# Fitting a nanobody to a PTS sugar transporter subunit

How can a binder cover exposed nonpolar side chains while also satisfying the charged groups beside them? That is the problem posed by a site on PTS sugar transporter subunit IIA from Vagococcus fluvialis, where methionines, valines and phenylalanines lie among carboxylates and histidines. All structures and binding outcomes here are computed, and none has been checked by experiment.

Target sequence: MEIPTMTTQEEVVETEVVTESAHVSFDISSVATGTLIPIEEVEDDVFSQKMMGEGFAVNPDENKEVVSPVSGVVTSVFPSLHAIGLETAEGLEVLVHMGLDTVQMKEKAFDVKVAVGETVEQGQLLAHANWDLVVSENKGTTIVVVFTNSQKTESFTLNHTGAVNLGDKVGTIKM

Starting nanobody (VHH): QVQLQESGGGLVQAGGSLRLSCAASGNIDDLPVMGWYRQAPGKEREFVAAINLGGKTVYADSVKGRFTISRDNAKNTVYLQMNSLKPEDTAVYYCASDPRRYWGQGTQVTVSS

This is the structural model for those sequences.
Amino acid sequence: MEIPTMTTQEEVVETEVVTESAHVSFDISSVATGTLIPIEEVEDDVFSQKMMGEGFAVNPDENKEVVSPVSGVVTSVFPSLHAIGLETAEGLEVLVHMGLDTVQMKEKAFDVKVAVGETVEQGQLLAHANWDLVVSENKGTTIVVVFTNSQKTESFTLNHTGAVNLGDKVGTIKM
Amino acid sequence: QVQLQESGGGLVQAGGSLRLSCAASGNIDDLPVMGWYRQAPGKEREFVAAINLGGKTVYADSVKGRFTISRDNAKNTVYLQMNSLKPEDTAVYYCASDPRRYWGQGTQVTVSS
Repeated sequence: MEIPTMTTQEEVVETEVVTESAHVSFDISSVATGTLIPIEEVEDDVFSQKMMGEGFAVNPDENKEVVSPVSGVVTSVFPSLHAIGLETAEGLEVLVHMGLDTVQMKEKAFDVKVAVGETVEQGQLLAHANWDLVVSENKGTTIVVVFTNSQKTESFTLNHTGAVNLGDKVGTIKM
Repeated sequence: QVQLQESGGGLVQAGGSLRLSCAASGNIDDLPVMGWYRQAPGKEREFVAAINLGGKTVYADSVKGRFTISRDNAKNTVYLQMNSLKPEDTAVYYCASDPRRYWGQGTQVTVSS
């Protein structure tokens, strides 16, 4: 009777550890330097009510760099250059939306540095943003990161709010 | 590419009702959220309502309980039922896909007192 208890607990622990390690989990990073807020605080009801999915947002400071929150492939660059779609190797679909209502700007505020089909690494530069131009056209500067297929994830956990630097780890996705 | 076509605007007396329609044409497989915005004379455009493919809805506070958004996914058409209309509802109403990639041309709604 000695072996079953030790072997069972050891195999159960190894099996549960293997099962838990088989869950795909990866970090999400900030897209900009500024102030990170929960998506519910975005001043846009479609984003804040999670109509596009789970996510977070960053109110950028003066820094113009917008970087990738994940490693993946660029799947879209919107014609007005205000939004970039990405897909991770795990199948997470991510939209990086620069500013609020910026699709309606008369002048282009964003200089996108990536192209559809390009592989990017977490923290890699996606675009330079002219926030002064966005403000001059009376648009919001909030950068919204949404996981457009988040219903297929087990969870998204936001681990930080407030002051952030671009590339800081700010949350975790479990697929 | 997608075109959005609004219809159903017009003149209505206060307390009346009006139903707006927005038909989407072209390839809309990637337009999971559709909505309505409005711009009144002398004011900035404001959000009115949105609906996603699953039927979840969001309304601006100023229209809750009076307006109902609905969606016929088979026709790729979104409706805005506007009841108990007030003069302050007077505006050009725009249909949009989110994240505001496609816009309609707008339809005028005028509510007389």

Numbering runs sequentially along each chain and follows no antibody scheme. Every substitution is made in the binder, on the best design so far, called the baseline. A variant replaces the baseline only if it ranks higher.

## Arg100Lys

Arg100, in the binder's CDR3, forms salt bridges with target Asp44 and Asp101. What happens to binding if it becomes lysine?

Predicted binding decreases. Lys100 lies against target Phe78 and Pro79, and both bridges are gone. Keeping the charge is apparently insufficient when the side chain settles away from the acids.

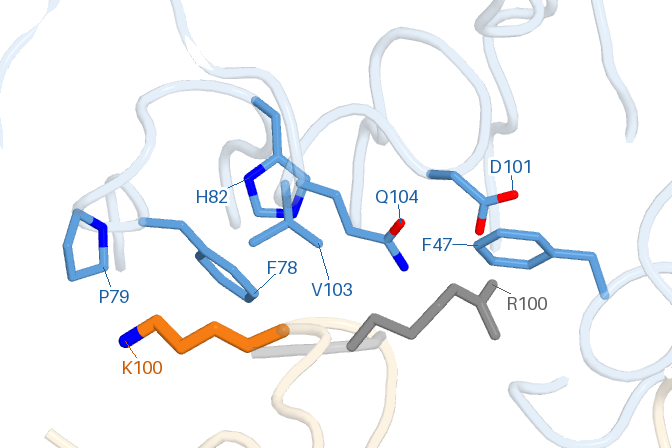
Arg100Lys, with the old side chain gray, the new one orange and target residues blue, including Phe78, Pro79 and Asp101. Dashes in these pictures mark polar contacts in a single prediction; only those that persist from model to model count as bonds in the text.

## Lys56Asp and Arg100Ile

Lys56, in CDR2, hydrogen-bonds to the backbone of target Gln49 and rests on Met51, while binder Arg100 pairs with the two aspartates. Is the Lys56Asp, Arg100Ile variant stronger or weaker than the baseline?

It is predicted to be far weaker. Asp56 only grazes target Met51, and Ile100 meets target Phe78, His82 and Val103. Binder Arg101 takes over both salt bridges, which evidently does not make up for the combined changes.

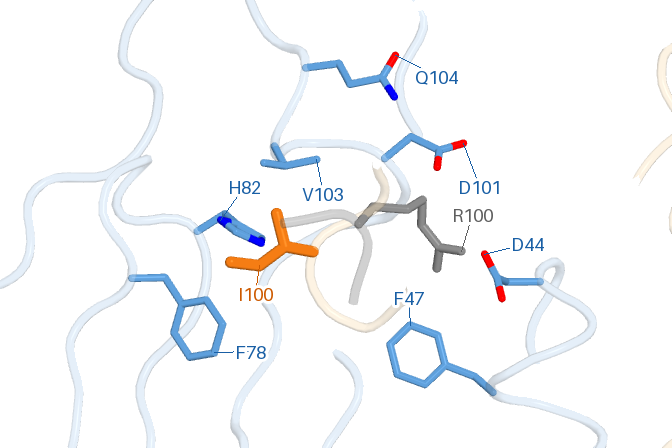
Arg100Ile, with target Asp44, Phe78, His82, Asp101 and Val103.

## Ala50Ile, Lys56Phe and Asp98Ile

Binder Ala50 brushes target Val46 and Met51, Lys56 contacts target Gln49 and Met51, and Asp98 rests on target Val46. True or false: these three substitutions change binding very little?

False; predicted binding deteriorates sharply. No reliable bound arrangement emerges, so contacts cannot show which substitution is responsible.

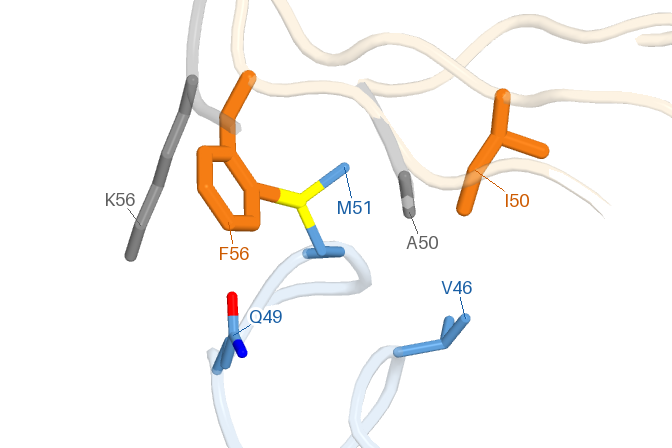
Lys56Phe and Ala50Ile, with target Val46, Gln49 and Met51.

## Asn52Phe, Val58Phe and Arg101Trp

Binder Asn52 touches target Met51, Val58 lies across target Asp45, Gln49 and Met51, and Arg101 leans on target Phe78. True or false: making all three aromatic weakens the binder?

True, it is modelled as much weaker and cannot be placed with confidence. The rings may be too bulky, though no contacts are available to confirm this.

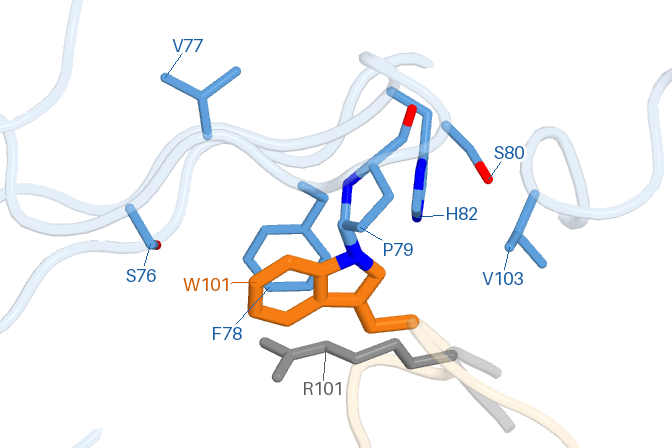
Arg101Trp, with target Phe78, Pro79, His82 and Val103.

## Lys56Glu

Binder Lys56 reaches the target's Gln49 backbone and Met51. Is reversing its charge with Lys56Glu bad news for binding?

Yes, predicted binding suffers. Glu56 loses the hydrogen bond and scarcely reaches target Met51. A likely reason is that a carboxylate, unlike lysine's ammonium group, cannot donate a hydrogen bond to a backbone carbonyl.

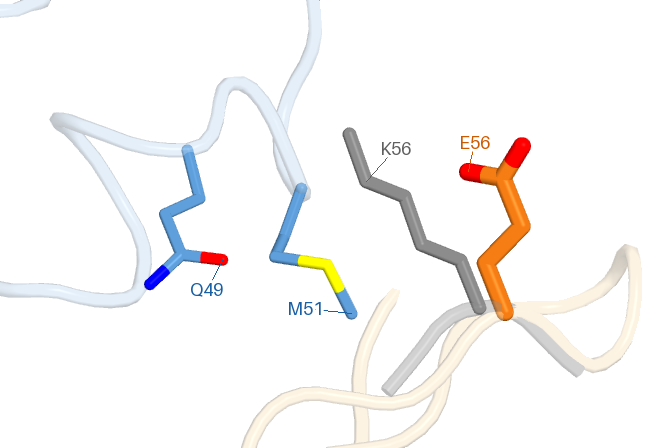
Lys56Glu, with target Gln49 and Met51.

## Asn52Lys and Pro99Arg

Binder Asn52 sits against target Met51, and Pro99 against target Phe78 and His97. Is the Asn52Lys, Pro99Arg variant a stronger binder?

No, it is expected to be far weaker. Its placement is uncertain, leaving the cause open, although long charged side chains may fit poorly where compact neutral ones sat.

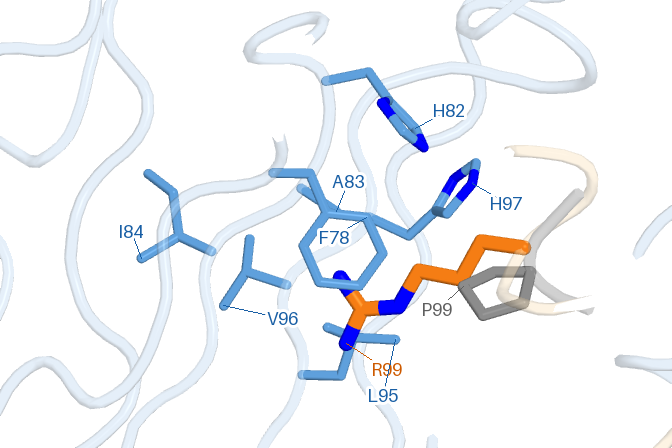
Pro99Arg, with the variant laid onto the earlier design's pose, near target Phe78, His82, Leu95 and His97.

## Ile51Trp, Asp98Leu and Pro99Ile

Binder Ile51 skims target Met51, Asp98 touches target Val46, and Pro99 meets target Phe78 and His97. What happens to binding with all three substitutions?

Predicted binding falls steeply, and no dependable complex is available to explain why. Adding hydrophobic bulk near a nonpolar patch does not guarantee a fit.

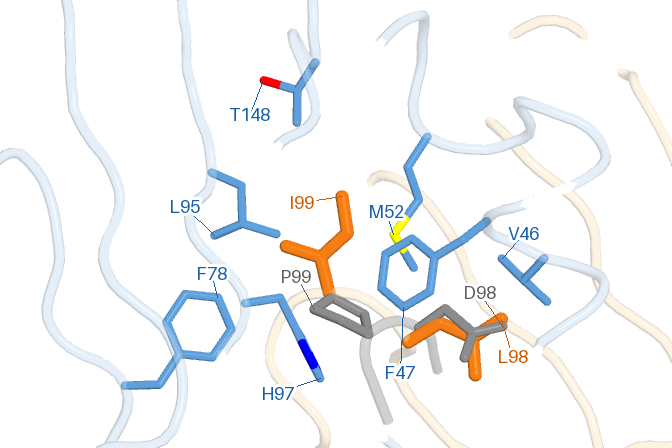
Pro99Ile and Asp98Leu, with target Val46, Met52, Phe78 and His97.

## Lys56Met, Val58His and Pro99Tyr

Binder Lys56 and Val58 share target Gln49 and Met51, Val58 also touches target Asp45, and Pro99 meets target Phe78 and His97. Is this triple variant stronger or weaker?

It is weaker in the prediction. The binder shifts, bringing Met56 to target Gly53 and Gln151, His58 to target Met51, and Tyr99 to target Val46 and Phe47. Binder Asn52 gains hydrogen bonds to the target backbone, but it and binder Val33 both leave target Met51, which may contribute to the loss.

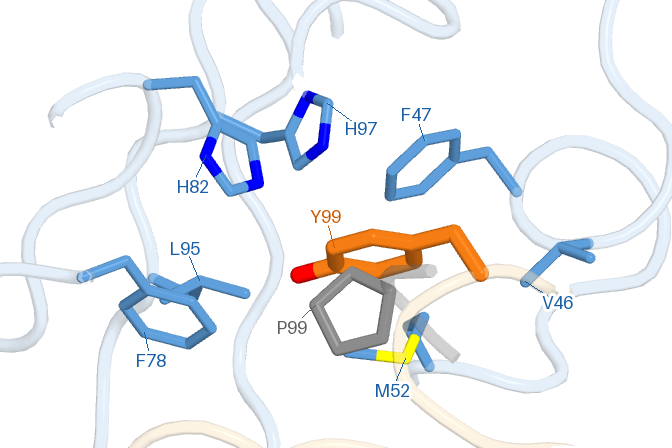
Pro99Tyr, with target Val46, Phe47, Phe78 and His97.

## Asp29Ser and Arg101Ser

Asp29, in CDR1, has no lasting target contact, while binder Arg101 leans on target Phe78. True or false: serine at both positions changes binding very little?

True, as computed, so the baseline stays. Ser101 only brushes target Phe78, His82 and Val103, and binder Asn52 gains a hydrogen bond to the target's Met51 backbone. The long arginine at 101 appears dispensable.

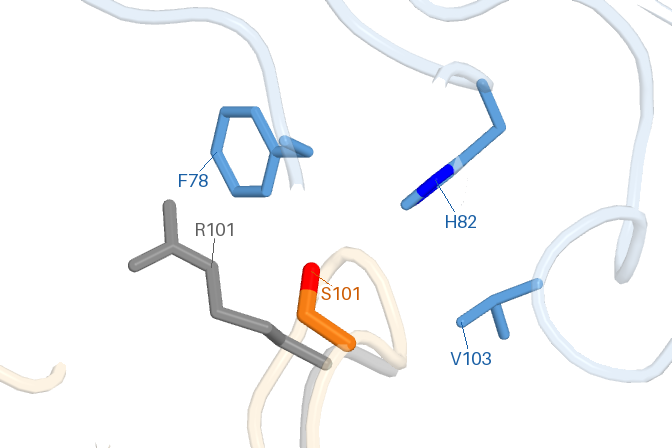
Arg101Ser, with target Phe78, His82 and Val103.

## Leu53Arg, Val58Leu and Arg101Ser

Binder Leu53 has no consistent partner, Val58 covers target Asp45, Gln49 and Met51, and Arg101 touches target Phe78. True or false: these substitutions make a weaker binder?

False, it is predicted to be stronger, and all three enter the baseline. Arg53 hydrogen-bonds to the backbone of target Thr148, Leu58 adds target Val46 to valine's contacts, and Ser101 stays against target Phe78. Binder Asn52 again bonds to the target's Met51 backbone. Since Arg101Ser appeared in a neutral variant, the CDR2 substitutions are the likelier contributors, though neither is tested alone.

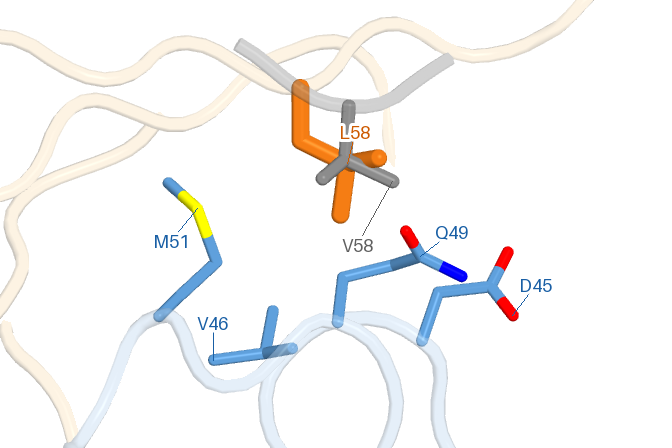
Val58Leu, with target Asp45, Val46, Gln49 and Met51.

## Leu58Asn and Pro99Trp

In this baseline, Leu58 spans target Asp45, Val46, Gln49 and Met51, and Pro99 touches target Leu95. Is Leu58Asn with Pro99Trp bad news?

Yes, modelled binding suffers badly. Trp99 hydrogen-bonds to target Asp44 and contacts the target's Val46, Phe47, Met52 and His97, but Asn58 retains only target Met51. Lost leucine packing, the cost of accommodating tryptophan, or both may outweigh the new contacts.

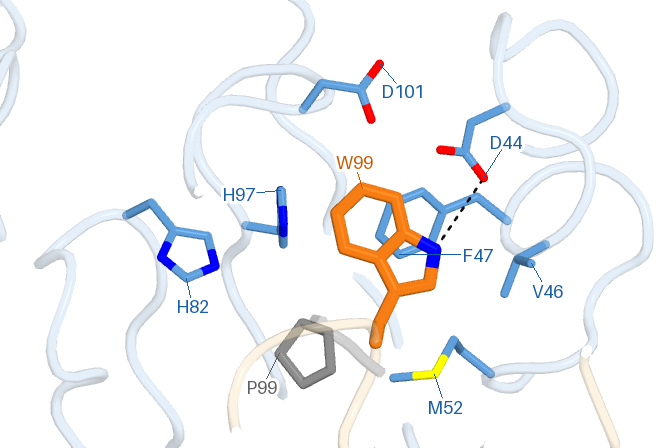
Pro99Trp, with target Asp44, Val46, Phe47, Met52 and His97.

## Gly54Tyr and Arg100Lys

Binder Gly54 makes no persistent contact, and Arg100 bridges target Asp44 and Asp101. Is the Gly54Tyr, Arg100Lys variant a stronger binder?

Yes, it is predicted to be stronger, and both substitutions carry forward. Tyr54 lies against target Gln151, and binder Pro99 gains target Phe47. This time Lys100 keeps both salt bridges, suggesting that lysine serves when its surroundings let it reach the acids. The gain cannot be assigned to either substitution alone.

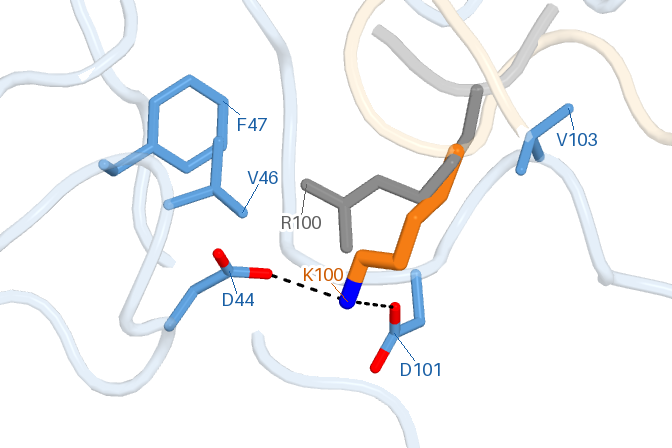
Arg100Lys, with target Asp44, Phe47 and Asp101.

## Pro32Ala

Pro32, in CDR1, rests on target Met52 and Thr148. What happens to binding when alanine replaces it?

Predicted binding increases, and Ala32 joins the baseline. It keeps both contacts, while binder Asp98 gains one with target Met52. Removing the proline ring may let the loops settle more comfortably, though the contacts say little about the cause.

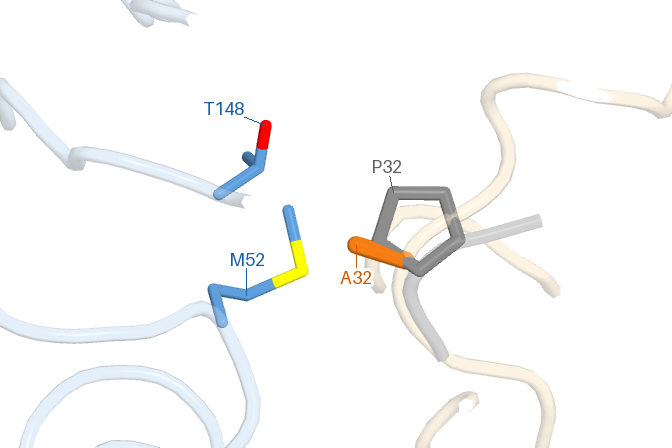
Pro32Ala, with target Met52 and Thr148.

## Ala50Trp

Binder Ala50 makes only glancing contact with target Val46 and Met51. Is the Ala50Trp variant stronger or weaker than the baseline?

It is computed to be much weaker. Trp50 reaches target Val46, but the binder's framework Phe47 loses that same partner, and binder Asp98 loses target Met52. The large ring probably crowds a space that suits a methyl group.

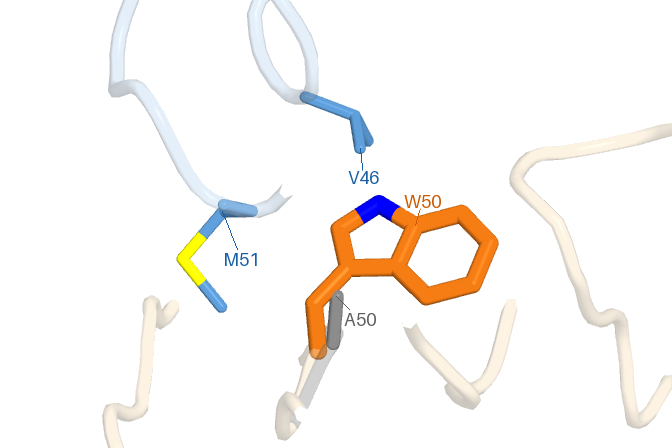
Ala50Trp, with target Val46 and Met51.

## Tyr54Glu and Ser101Thr

Binder Tyr54 lies on target Gln151, while Ser101 touches target Phe78 and hydrogen-bonds to target His82. True or false: Tyr54Glu with Ser101Thr changes binding very little?

False; predicted binding deteriorates greatly. The contacts do not explain this, since the old ones persist, Glu54 adds a hydrogen bond to target Gln151, and Thr101 adds packing against target His82. Partly burying a carboxylate or fitting an extra methyl group could be costly.

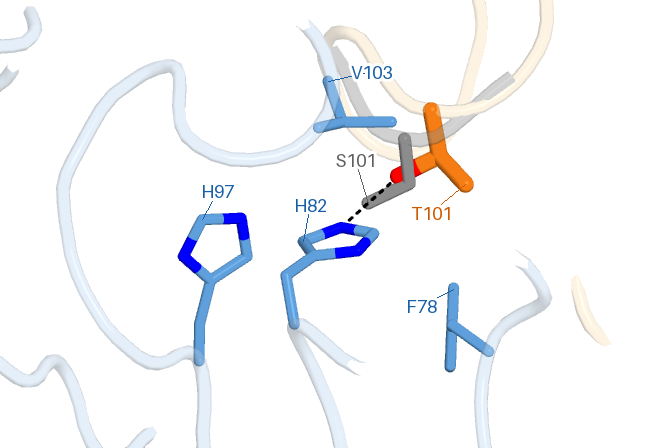
Ser101Thr, with target Phe78, His82, His97 and Val103.

## Arg53Ser, Ser101Arg and Tyr102Phe

Binder Arg53 now forms a salt bridge with target Glu93 besides bonding to the Thr148 backbone. Binder Ser101 engages target Phe78 and His82, and Tyr102 covers target Phe78 and Pro79. True or false: these three substitutions weaken binding?

True, the expected binding is far weaker. The binder shifts, Ser53 and Phe102 have no stable partners, and Arg101 lies against target Val103. Losing anchors in both CDR2 and CDR3 plausibly accounts for the drop.

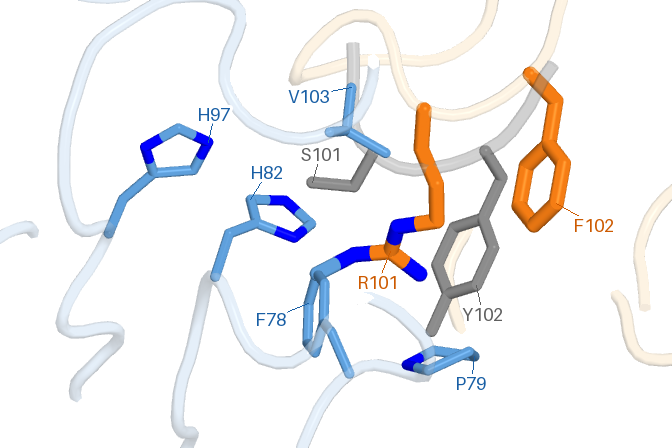
Ser101Arg and Tyr102Phe, with target Phe78, Pro79, His82 and Val103.

## Lys100Val

Binder Lys100 pairs with target Asp44 and Asp101. Is Lys100Val bad news for binding?

Yes, predicted binding suffers severely. Val100 trades both salt bridges for contact with target Val103. As the only substitution, it strongly suggests that this position needs a positive charge within reach of the acids.

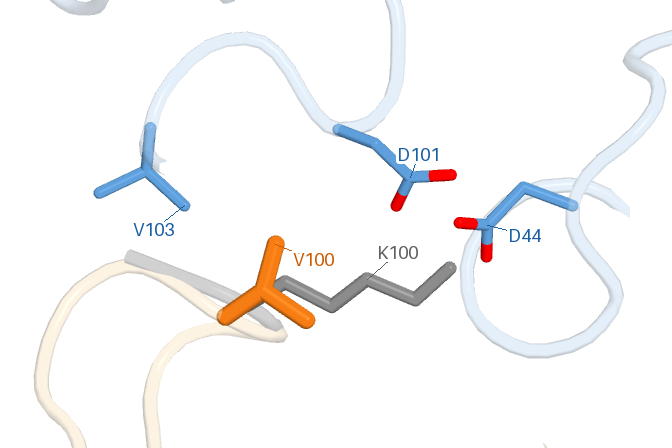
Lys100Val, with target Asp44, Asp101 and Val103.

## Ser101Arg

Binder Ser101 sits against target Phe78 and hydrogen-bonds to target His82. Does restoring the original arginine give a stronger binder?

No, it is predicted to be far weaker. Arg101 keeps target Phe78 but loses the hydrogen bond. Binder Tyr102 also leaves target Phe78 and Pro79, and Ala32 leaves target Thr148. Arginine and serine seemed interchangeable in the starting design, so the penalty probably reflects disruption of contacts that have formed since.

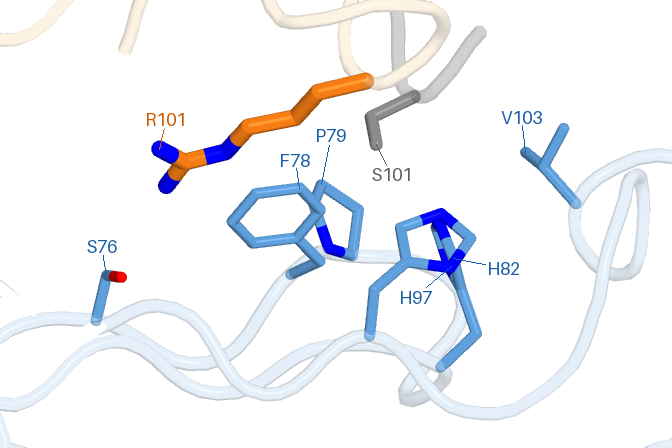
Ser101Arg, with target Phe78, Pro79, His82 and Val103.

## The resulting design

The best design is the baseline reached with Pro32Ala, which also carries Leu53Arg, Gly54Tyr, Val58Leu, Arg100Lys and Arg101Ser. It ranks far above the start, and its interface is predicted with confidence.

Final sequence: QVQLQESGGGLVQAGGSLRLSCAASGNIDDLAVMGWYRQAPGKEREFVAAINRYGKTLYADSVKGRFTISRDNAKNTVYLQMNSLKPEDTAVYYCASDPKSYWGQGTQVTVSS

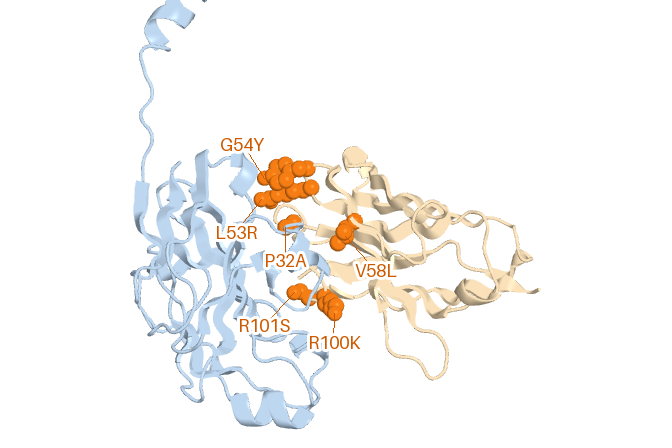
The whole final complex, with the target pale blue, the binder pale orange and side chains that differ from the start as orange spheres.

## What this target wants from a binder

In CDR3, the predictions favor a long, positive side chain at 100 that reaches target Asp44 and Asp101. Arginine does so, as does lysine in a suitable setting. Around it they favor compact Pro99 against target Val46 and Phe47, small polar Ser101 bonded to target His82, and Tyr102 over target Phe78 and Pro79.

The target's nonpolar Val46, Met51 and Met52 are covered by binder Ala32, Val33, Phe47, Leu58 and Asp98, with alanine preferred to proline at 32. CDR2 supplies hydrogen-bond donors to the target backbone: Asn52 to Met51, Arg53 to Thr148, and Lys56 to Gln49. Arg53 also pairs with target Glu93, and aromatic Tyr54 rests on target Gln151, although the gains at 53, 54 and 58 are seen only in combinations.

The predictions disfavor an acid at 56, a nonpolar residue at 100, tryptophan at 50, and arginine at 101 once the neighboring contacts have formed. Every variant that replaces Pro99 or Asn52 also ranks lower, though always with other substitutions present. Overall, they favor keeping the salt bridges and backbone hydrogen bonds in place over adding bulk to the middle of the interface.